The target was the DUF5615 domain-containing protein from Nitrospira sp.

Target sequence: MRARGIDAHNVYDLRQQGWSDAALLQSSAANGRVFVTHNIRDFMALHHTYLAQGRFHAGIVVTPMRPIGTLLTRLMTLHETTTVEEMSNTLRFL

Starting antibody Fv, with heavy and light chains each numbered sequentially: VH: QVQLQQSGAELARPGASVKLSCKATGYTSPENIAQWVKQRPGQGMEWIGAISVNTGQTRYTQKFKGKATLTADKSSSTAFMQLRSLASEDSAVYYCARPEVYDDYFWWLYWGQGTTLTVSS VL: QAVVTQESALTTSPGETVTLTCRSSTGAVTTSNFPNWVQEKPDHLFTGLIGGTSNRAPGVPARFSGSLIGDKAALTITGAQTEDEAIYFCALSLGIHWVFGGGTKLTVL

In silico complex, binder last:
């Protein structure tokens, strides 16, 4: 069963439409979805801005480039072992 | 035309609890954040905390942890604040406010009319 | 605990330029504190005027401008009008929460 809040395909589609990193994070935050990225520098900066502004996100996961099957397996494990509260407003390395 | 309608004035005894509400109409910000402020004469305004109406995530100023509990109902676009263990220092006007964060500049743009809480012996 | 300090009261006349300031006990105010200015008129009518240091909210008259002056946030009213008589609050993000100043009562005589 596909886990809600982990939707790497949706992020890829929006990036192909020319959305900025800030708009992508805003969309995932508004929908309560964990954001998965390879770009630690930009999303570390966005994460700190969100905290300073008092904004919310559902979690940011930074991961190296991985084969899609390996990435999905690790994301499913994270989903199974981490609560919504534990993910909220955190940035994690996977 | 964003409007924030807060619940009516409250009179309470020490030790009681009260639940205040703030309903937004015309508000379409995608993040859907509601913020709460306490104003006492001579004390200025104090930020209590914020809630995501979409997700239920909350943030509180340390002073109000344990005093205030923020909740929300997404379908009615209503934010709630419960104040527990009321004491005389909880007598104040409480405001809700909503940001316009499209350009991430306006954190204090839209305000409700305030709810007066009086705690008396 | 962080304190945001504003002038308690200022008096001006119609047509004059007046500047209100907002200082933080934690250090110089920068754009990273996201200074916001809020107007309170009688009967608890609160309205956001300025966000992100200098950005005017829609519908706010051009006579209102926000800036940083030295280590403070500032609200300048160029050509004050009698309807500008109000209380003006600044709010700064200081870490993970917002802190309001005590408010400046502006009298326009």

All structures and binding effects here are model predictions, and experiments might show something different.

## Candidate 1: The CDR3 loops

Heavy V101Q with light S93K was expected to reduce affinity sharply relative to the starting design, the first reference. Heavy V101 had only grazed target Q26 and R55, while light S93 had hydrogen-bonded to the backbone of target A52. The mutant could not be placed reliably, though a long lysine seemed a poor substitute for a short serine so close to the target.

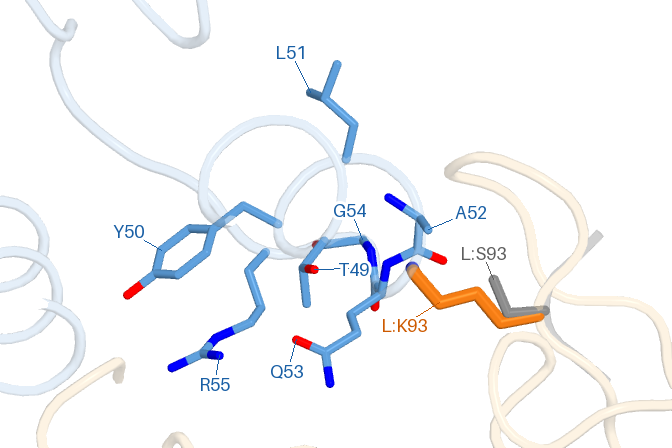
Light S93K laid onto the reference pose beside target T49 through R55, with the old side chain gray, the new one orange and target residues blue. The close-ups each come from a single predicted structure, whose polar contacts are dashed; a bond that most other predictions lack is treated as absent in the text.

## Candidate 2: Tyrosine and glycine

Heavy T55Y and D104G were expected to reduce affinity greatly. Heavy T55 had brushed target A29 and G32, and the backbone of heavy D104 had hydrogen-bonded to target Q53. Tyrosine may have crowded the edge of the site, or glycine loosened CDR-H3, but there was no dependable pose to check.

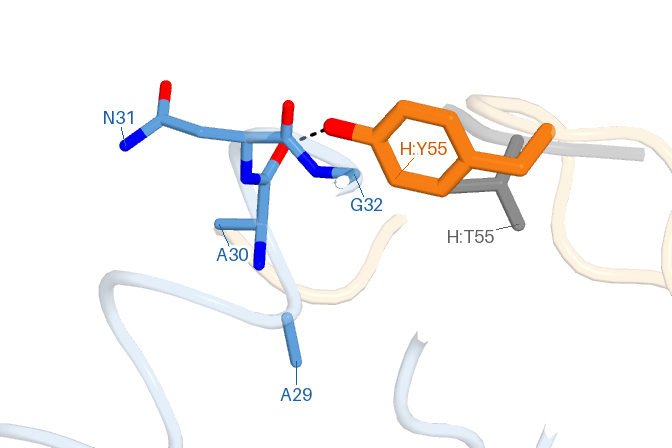
Heavy T55Y beside target A29 through G32.

## Candidate 3: A hydroxyl in CDR-H3

Heavy F106Y was expected to enhance affinity and became the reference. The phenylalanine had made no consistent target contact, whereas tyrosine rested against target Q53 and R55. A ring with a polar tip plausibly suited those polar neighbors. Elsewhere, heavy Q57 traded hydrogen bonds with target H57 and S88 for bonding to N89, and heavy R59 lost its bond to the target G54 backbone.

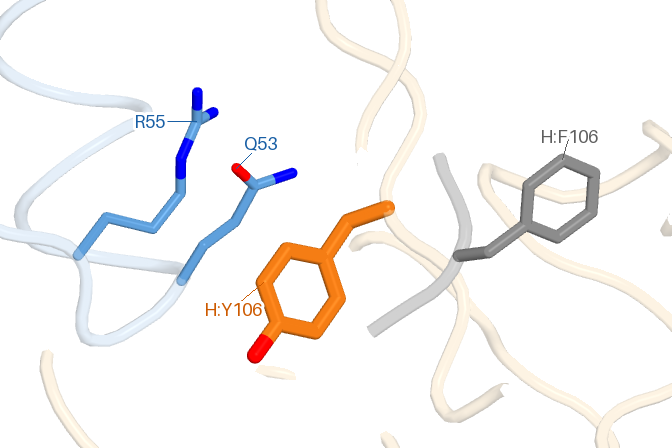
Heavy F106Y near target Q53 and R55, with the old binder laid onto the new pose.

## Candidate 4: Heavy positions 50 and 101

Together, heavy A50N and V101W were expected to reduce affinity. The asparagine kept alanine's contact with target F56 and added a hydrogen bond to the target G54 backbone, while tryptophan lay against target R55 as valine had. Heavy R59 regained its bond to target G54, but light W98 lost its bond to the target Q53 backbone. The extra bulk may have cost more than the new bonds repaid.

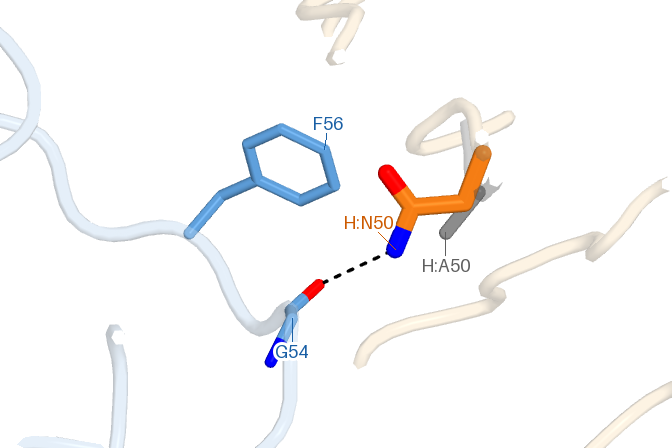
Heavy A50N with target G54 and F56.

## Candidate 5: CDR-H1 and CDR-L3

Pairing heavy P30I with light I96G was expected to enhance affinity, and both were carried forward. Heavy I30 only skimmed target Q26, where proline had packed. Light position 96 exchanged side-chain packing on target L51 for a hydrogen bond between its own backbone and that of target A52, perhaps because glycine let the loop approach closely.

Heavy Q57 switched back from target N89 to H57 and S88, and heavy R59 recovered its bond to target G54. Heavy I33 lost contact with target R55, as did light F34 with target T49. Neither mutation could be credited alone.

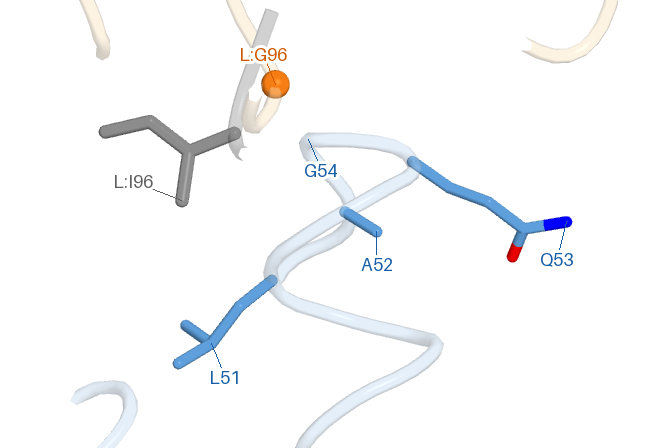
Light I96G alongside target L51 through G54.

## Candidate 6: Methionine at heavy 50

Heavy A50M was expected to reduce affinity. Methionine touched target F56 just as alanine had, while heavy Q57 lost its hydrogen bond to target S88. Taken with the earlier asparagine, this suggested that the position suited a small side chain.

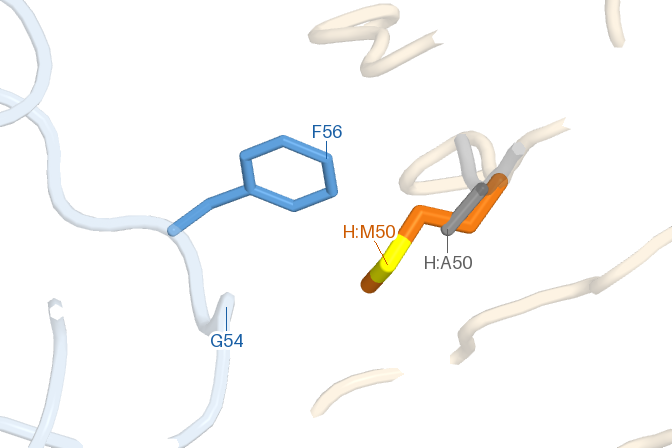
Heavy A50M next to target G54 and F56.

## Candidate 7: Rearranging charges

A steep drop in affinity was expected from heavy N54D and R59Y with light S93R and G96R. Each original residue had hydrogen-bonded to the target backbone: heavy N54 at A30, heavy R59 at G54 and R55, and the light pair at A52. No reliable pose emerged, and the blame could not be divided.

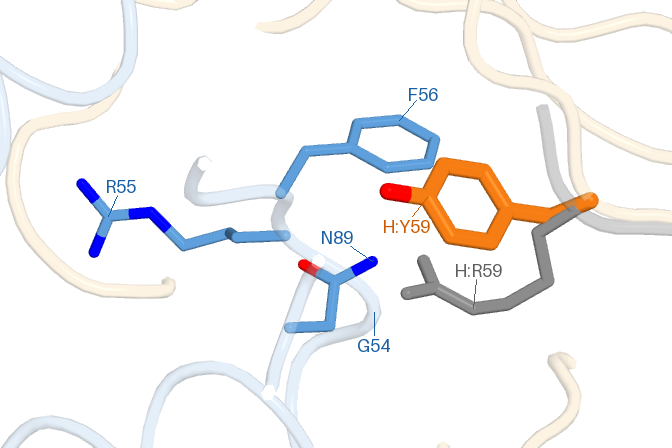
Heavy R59Y laid onto the reference pose near target G54, R55, F56 and N89.

## Candidate 8: Tyrosine at heavy 57

On its own, heavy Q57Y was expected to reduce affinity greatly. Glutamine had lain against target F56 while hydrogen-bonding to target S88 and the H57 backbone. Tyrosine touched target F56, V84 and S88 without those bonds, and heavy R59 lost its bond to target G54. Broader packing apparently could not replace a well-placed amide.

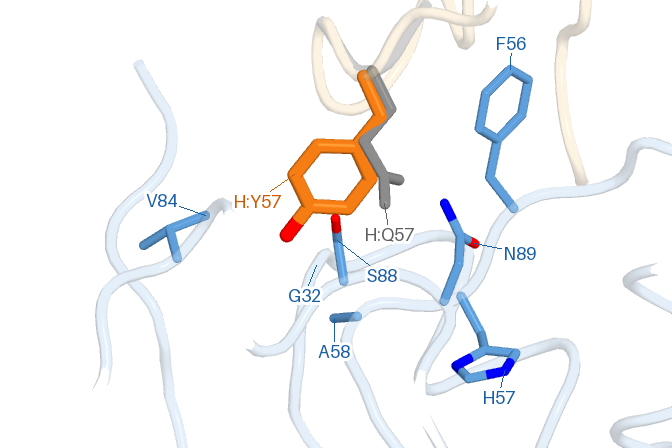
Heavy Q57Y among target residues including F56, H57, V84 and S88.

## Candidate 9: Valine at heavy 59

Heavy R59V was expected to cause a large reduction in affinity. Valine still met target F56 but could not reproduce arginine's hydrogen bonds to the backbone of target G54 and R55. Light G96 also lost its bond to target A52. Arginine's value probably lay in its long reach and its ability to donate hydrogen bonds to backbone carbonyls.

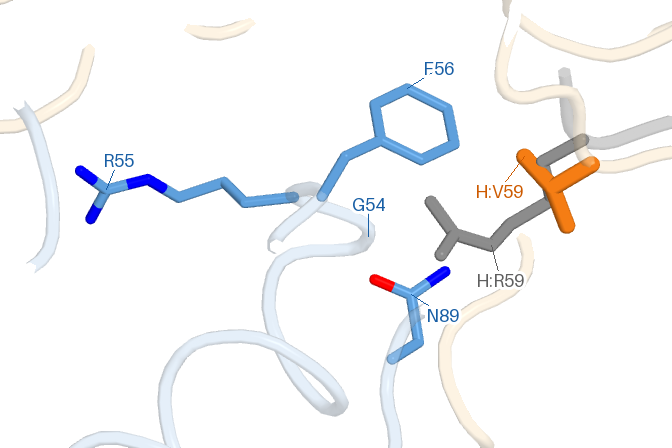
Heavy R59V facing target G54, R55, F56 and N89.

## Candidate 10: Amides and a ring

Combining heavy G56Y and R59Q with light F34Q and G96N was expected to reduce affinity. Heavy position 56 stayed off the target, and heavy Q59 touched target F56 without arginine's backbone bonds. Light Q34 gave up packing on target A52 but hydrogen-bonded to target Q53. Light N96 merely grazed target L51, and the bond to target A52 passed to light G95. These new bonds may have partly cushioned the loss of arginine.

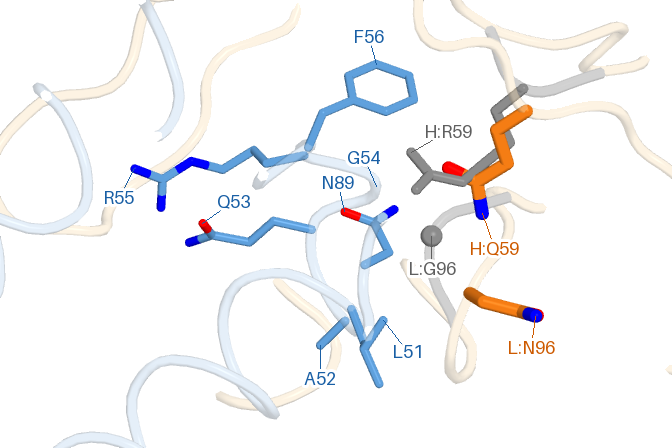
Heavy R59Q and light G96N around target L51 through F56 and N89.

## Candidate 11: Glycine at light 98

Light W98G was expected to leave affinity about unchanged, so the reference stayed. By this stage the tryptophan only brushed target Q53, which may explain why a glycine with no lasting contact was tolerated. Light G96 also lost its bond to target A52, suggesting that this bond was not essential.

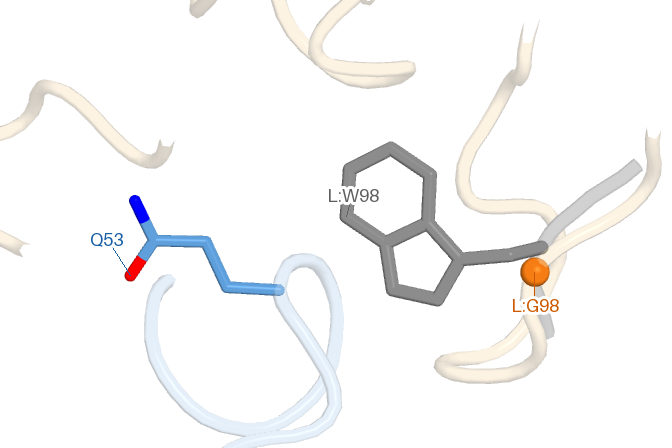
Light W98G near target Q53.

## Candidate 12: Lysine at light 93

Tried alone, light S93K was expected to reduce affinity severely. It removed the hydroxyl that had bonded to the target A52 backbone and left no trustworthy pose. Lysine was probably too large or too charged for this spot, and could have been enough to account for candidate 1.

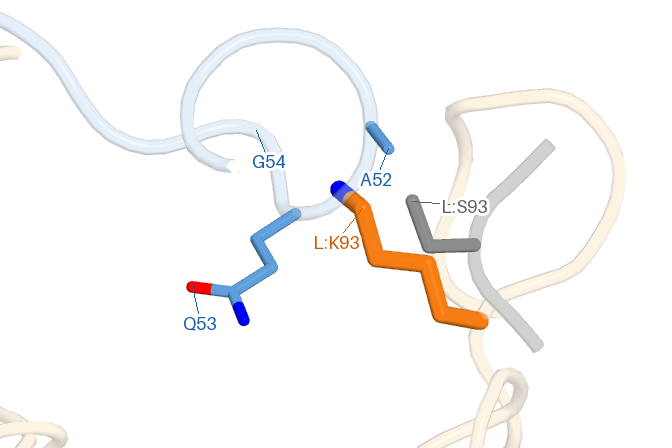
Light S93K beside target A52, Q53 and G54.

## Candidate 13: CDR-H2 and CDR-L3

Heavy S52K and N54Q, joined by light S93V and G95S, were expected to reduce affinity sharply. Heavy K52 kept contact with target F56, but heavy Q54 lost the bond to target A30. Light V93 touched target A52 without serine's hydrogen bond, and light S95 lost glycine's faint contacts. Bonds from heavy Q57 to target H57 and light G96 to target A52 also disappeared, and added packing elsewhere apparently did not compensate.

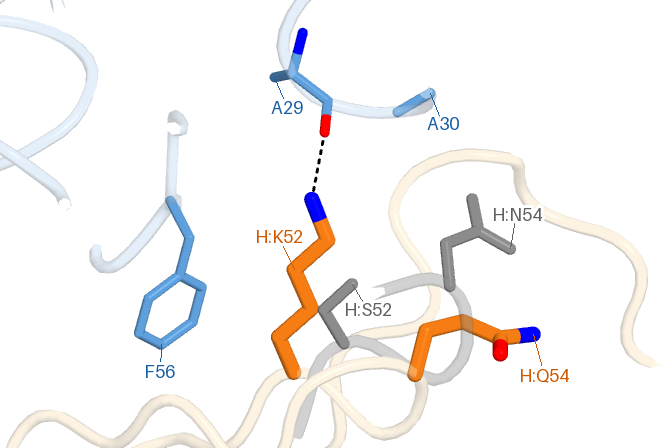
Heavy S52K and N54Q with target A29, A30 and F56.

## Candidate 14: Heavy positions 33 and 59

Much lower affinity was expected from heavy I33V with R59Y. Both positions still touched target F56, but arginine's bonds to target G54 and R55 were gone, as was the bond from light G96 to target A52. The resemblance to heavy R59V pointed to the missing arginine as the likelier cause.

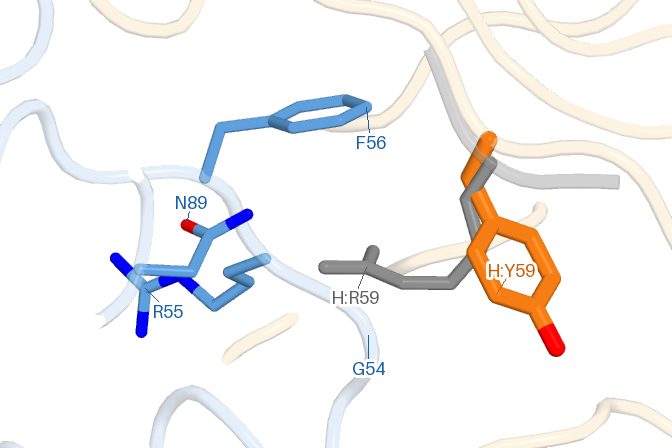
Heavy R59Y beside target G54, R55, F56 and N89.

## Candidate 15: Small polar swaps

Heavy S52T and N54S were expected to reduce affinity greatly. Heavy S52 had sat against target F56, and heavy N54 had bonded to the target A30 backbone. Threonine's extra methyl may have crowded the ring, or serine may have fallen short of the backbone, but the pose was too uncertain to tell.

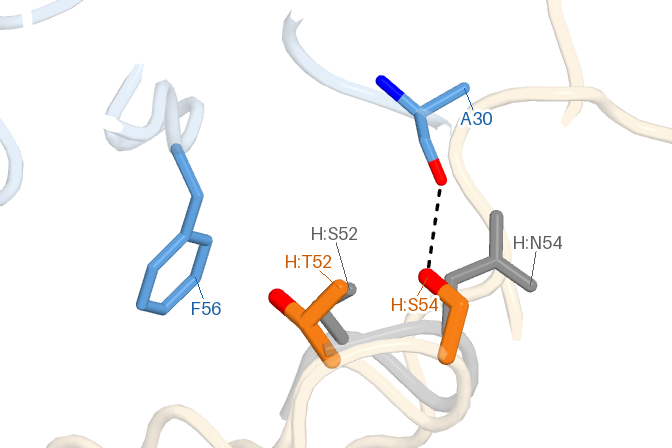
Heavy N54S and S52T near target A30 and F56.

## Candidate 16: Nonpolar replacements

Heavy I30P, I33L and S52G with light G96A were expected to reduce affinity. Proline restored packing on target Q26 and leucine maintained it on target F56, but heavy G52 scarcely reached that ring. Light A96 lost the backbone bond to target A52. The cost may have come from thinner packing or from replacing both residues introduced in candidate 5.

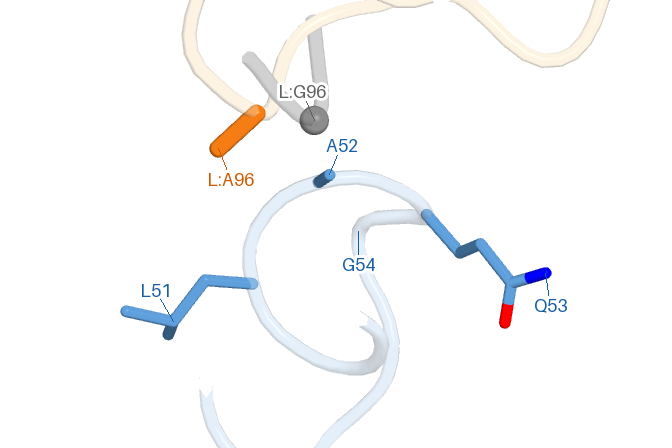
Light G96A alongside target L51 through G54.

## Candidate 17: Heavy positions 52 and 57

With heavy S52N and Q57L, affinity was expected to fall steeply. Both still touched target F56, but leucine could not make glutamine's hydrogen bonds to target H57 and S88. Heavy R59 shifted its backbone bonding from target G54 and R55 to L51, and light G96 lost its bond to target A52. As in candidate 8, packing seemed a poor substitute for polar contacts.

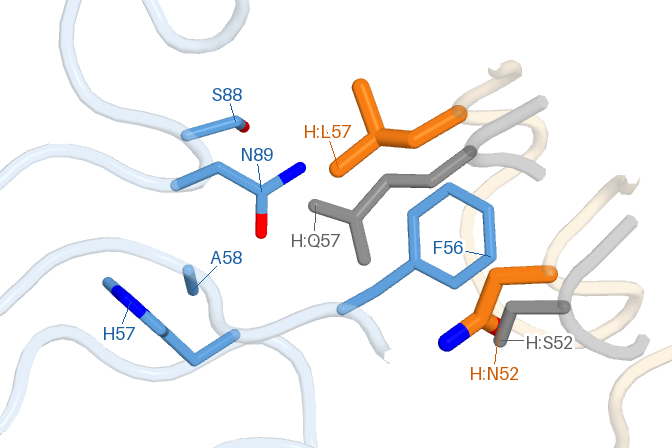
Heavy Q57L and S52N near target F56, H57, A58, S88 and N89.

## Candidate 18: Charged heavy-chain residues

Heavy E31D, Y102D, Y105K and L109E were expected to enhance affinity, and all were kept. The shorter heavy D31 preserved the salt bridge to target R55 and hydrogen-bonded to target Q26, where glutamate had only packed. Heavy position 105, previously out of contact, bonded to target Q53 through its own backbone. Heavy I33 regained target R55, while heavy N54 went from bonding with target A30 to packing against it.

Heavy positions 102 and 109 stayed off the target, so contacts did not explain any part they played. The new hydrogen bonds may have helped, but no mutation was tested alone.

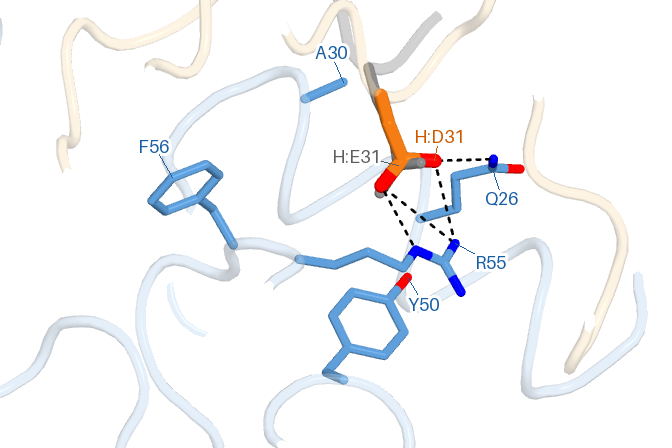
Heavy E31D with target Q26, A30, Y50, R55 and F56.

## What the predictions favored

Candidate 18 was the best design overall and was expected to enhance affinity greatly over the start. It carried heavy P30I, E31D, Y102D, Y105K, F106Y and L109E, plus light I96G.

Final sequence: VH: QVQLQQSGAELARPGASVKLSCKATGYTSIDNIAQWVKQRPGQGMEWIGAISVNTGQTRYTQKFKGKATLTADKSSSTAFMQLRSLASEDSAVYYCARPEVDDDKYWWEYWGQGTTLTVSS VL: QAVVTQESALTTSPGETVTLTCRSSTGAVTTSNFPNWVQEKPDHLFTGLIGGTSNRAPGVPARFSGSLIGDKAALTITGAQTEDEAIYFCALSLGGHWVFGGGTKLTVL

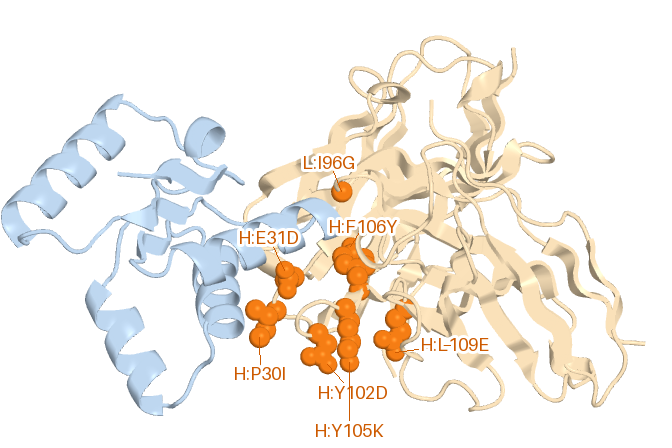
The whole final complex, with the target pale blue, the binder pale orange and side chains that differ from the start as orange spheres.

The predictions favored a binder that hydrogen-bonded to the target backbone from L51 to H57 while surrounding target F56. The clearest preferences, each backed by a single mutation, were a long arginine donor at heavy 59, a glutamine amide at heavy 57 and a small serine at light 93. Around target F56, compact heavy A50 and S52 were preferred, alongside hydrophobic heavy I33.

Target Q53 and R55 suited tyrosine over phenylalanine at heavy 106, and an acidic residue at heavy 31 matched the charge of target R55. Glycine at light 96 and asparagine at heavy 54 were also favored, though only on evidence from combined mutations.

The changes to avoid, by these predictions, were extra bulk at heavy 50 or 52, long positive side chains at light 93, and trading the hydrogen bonds of heavy Q57 or R59 for packing alone.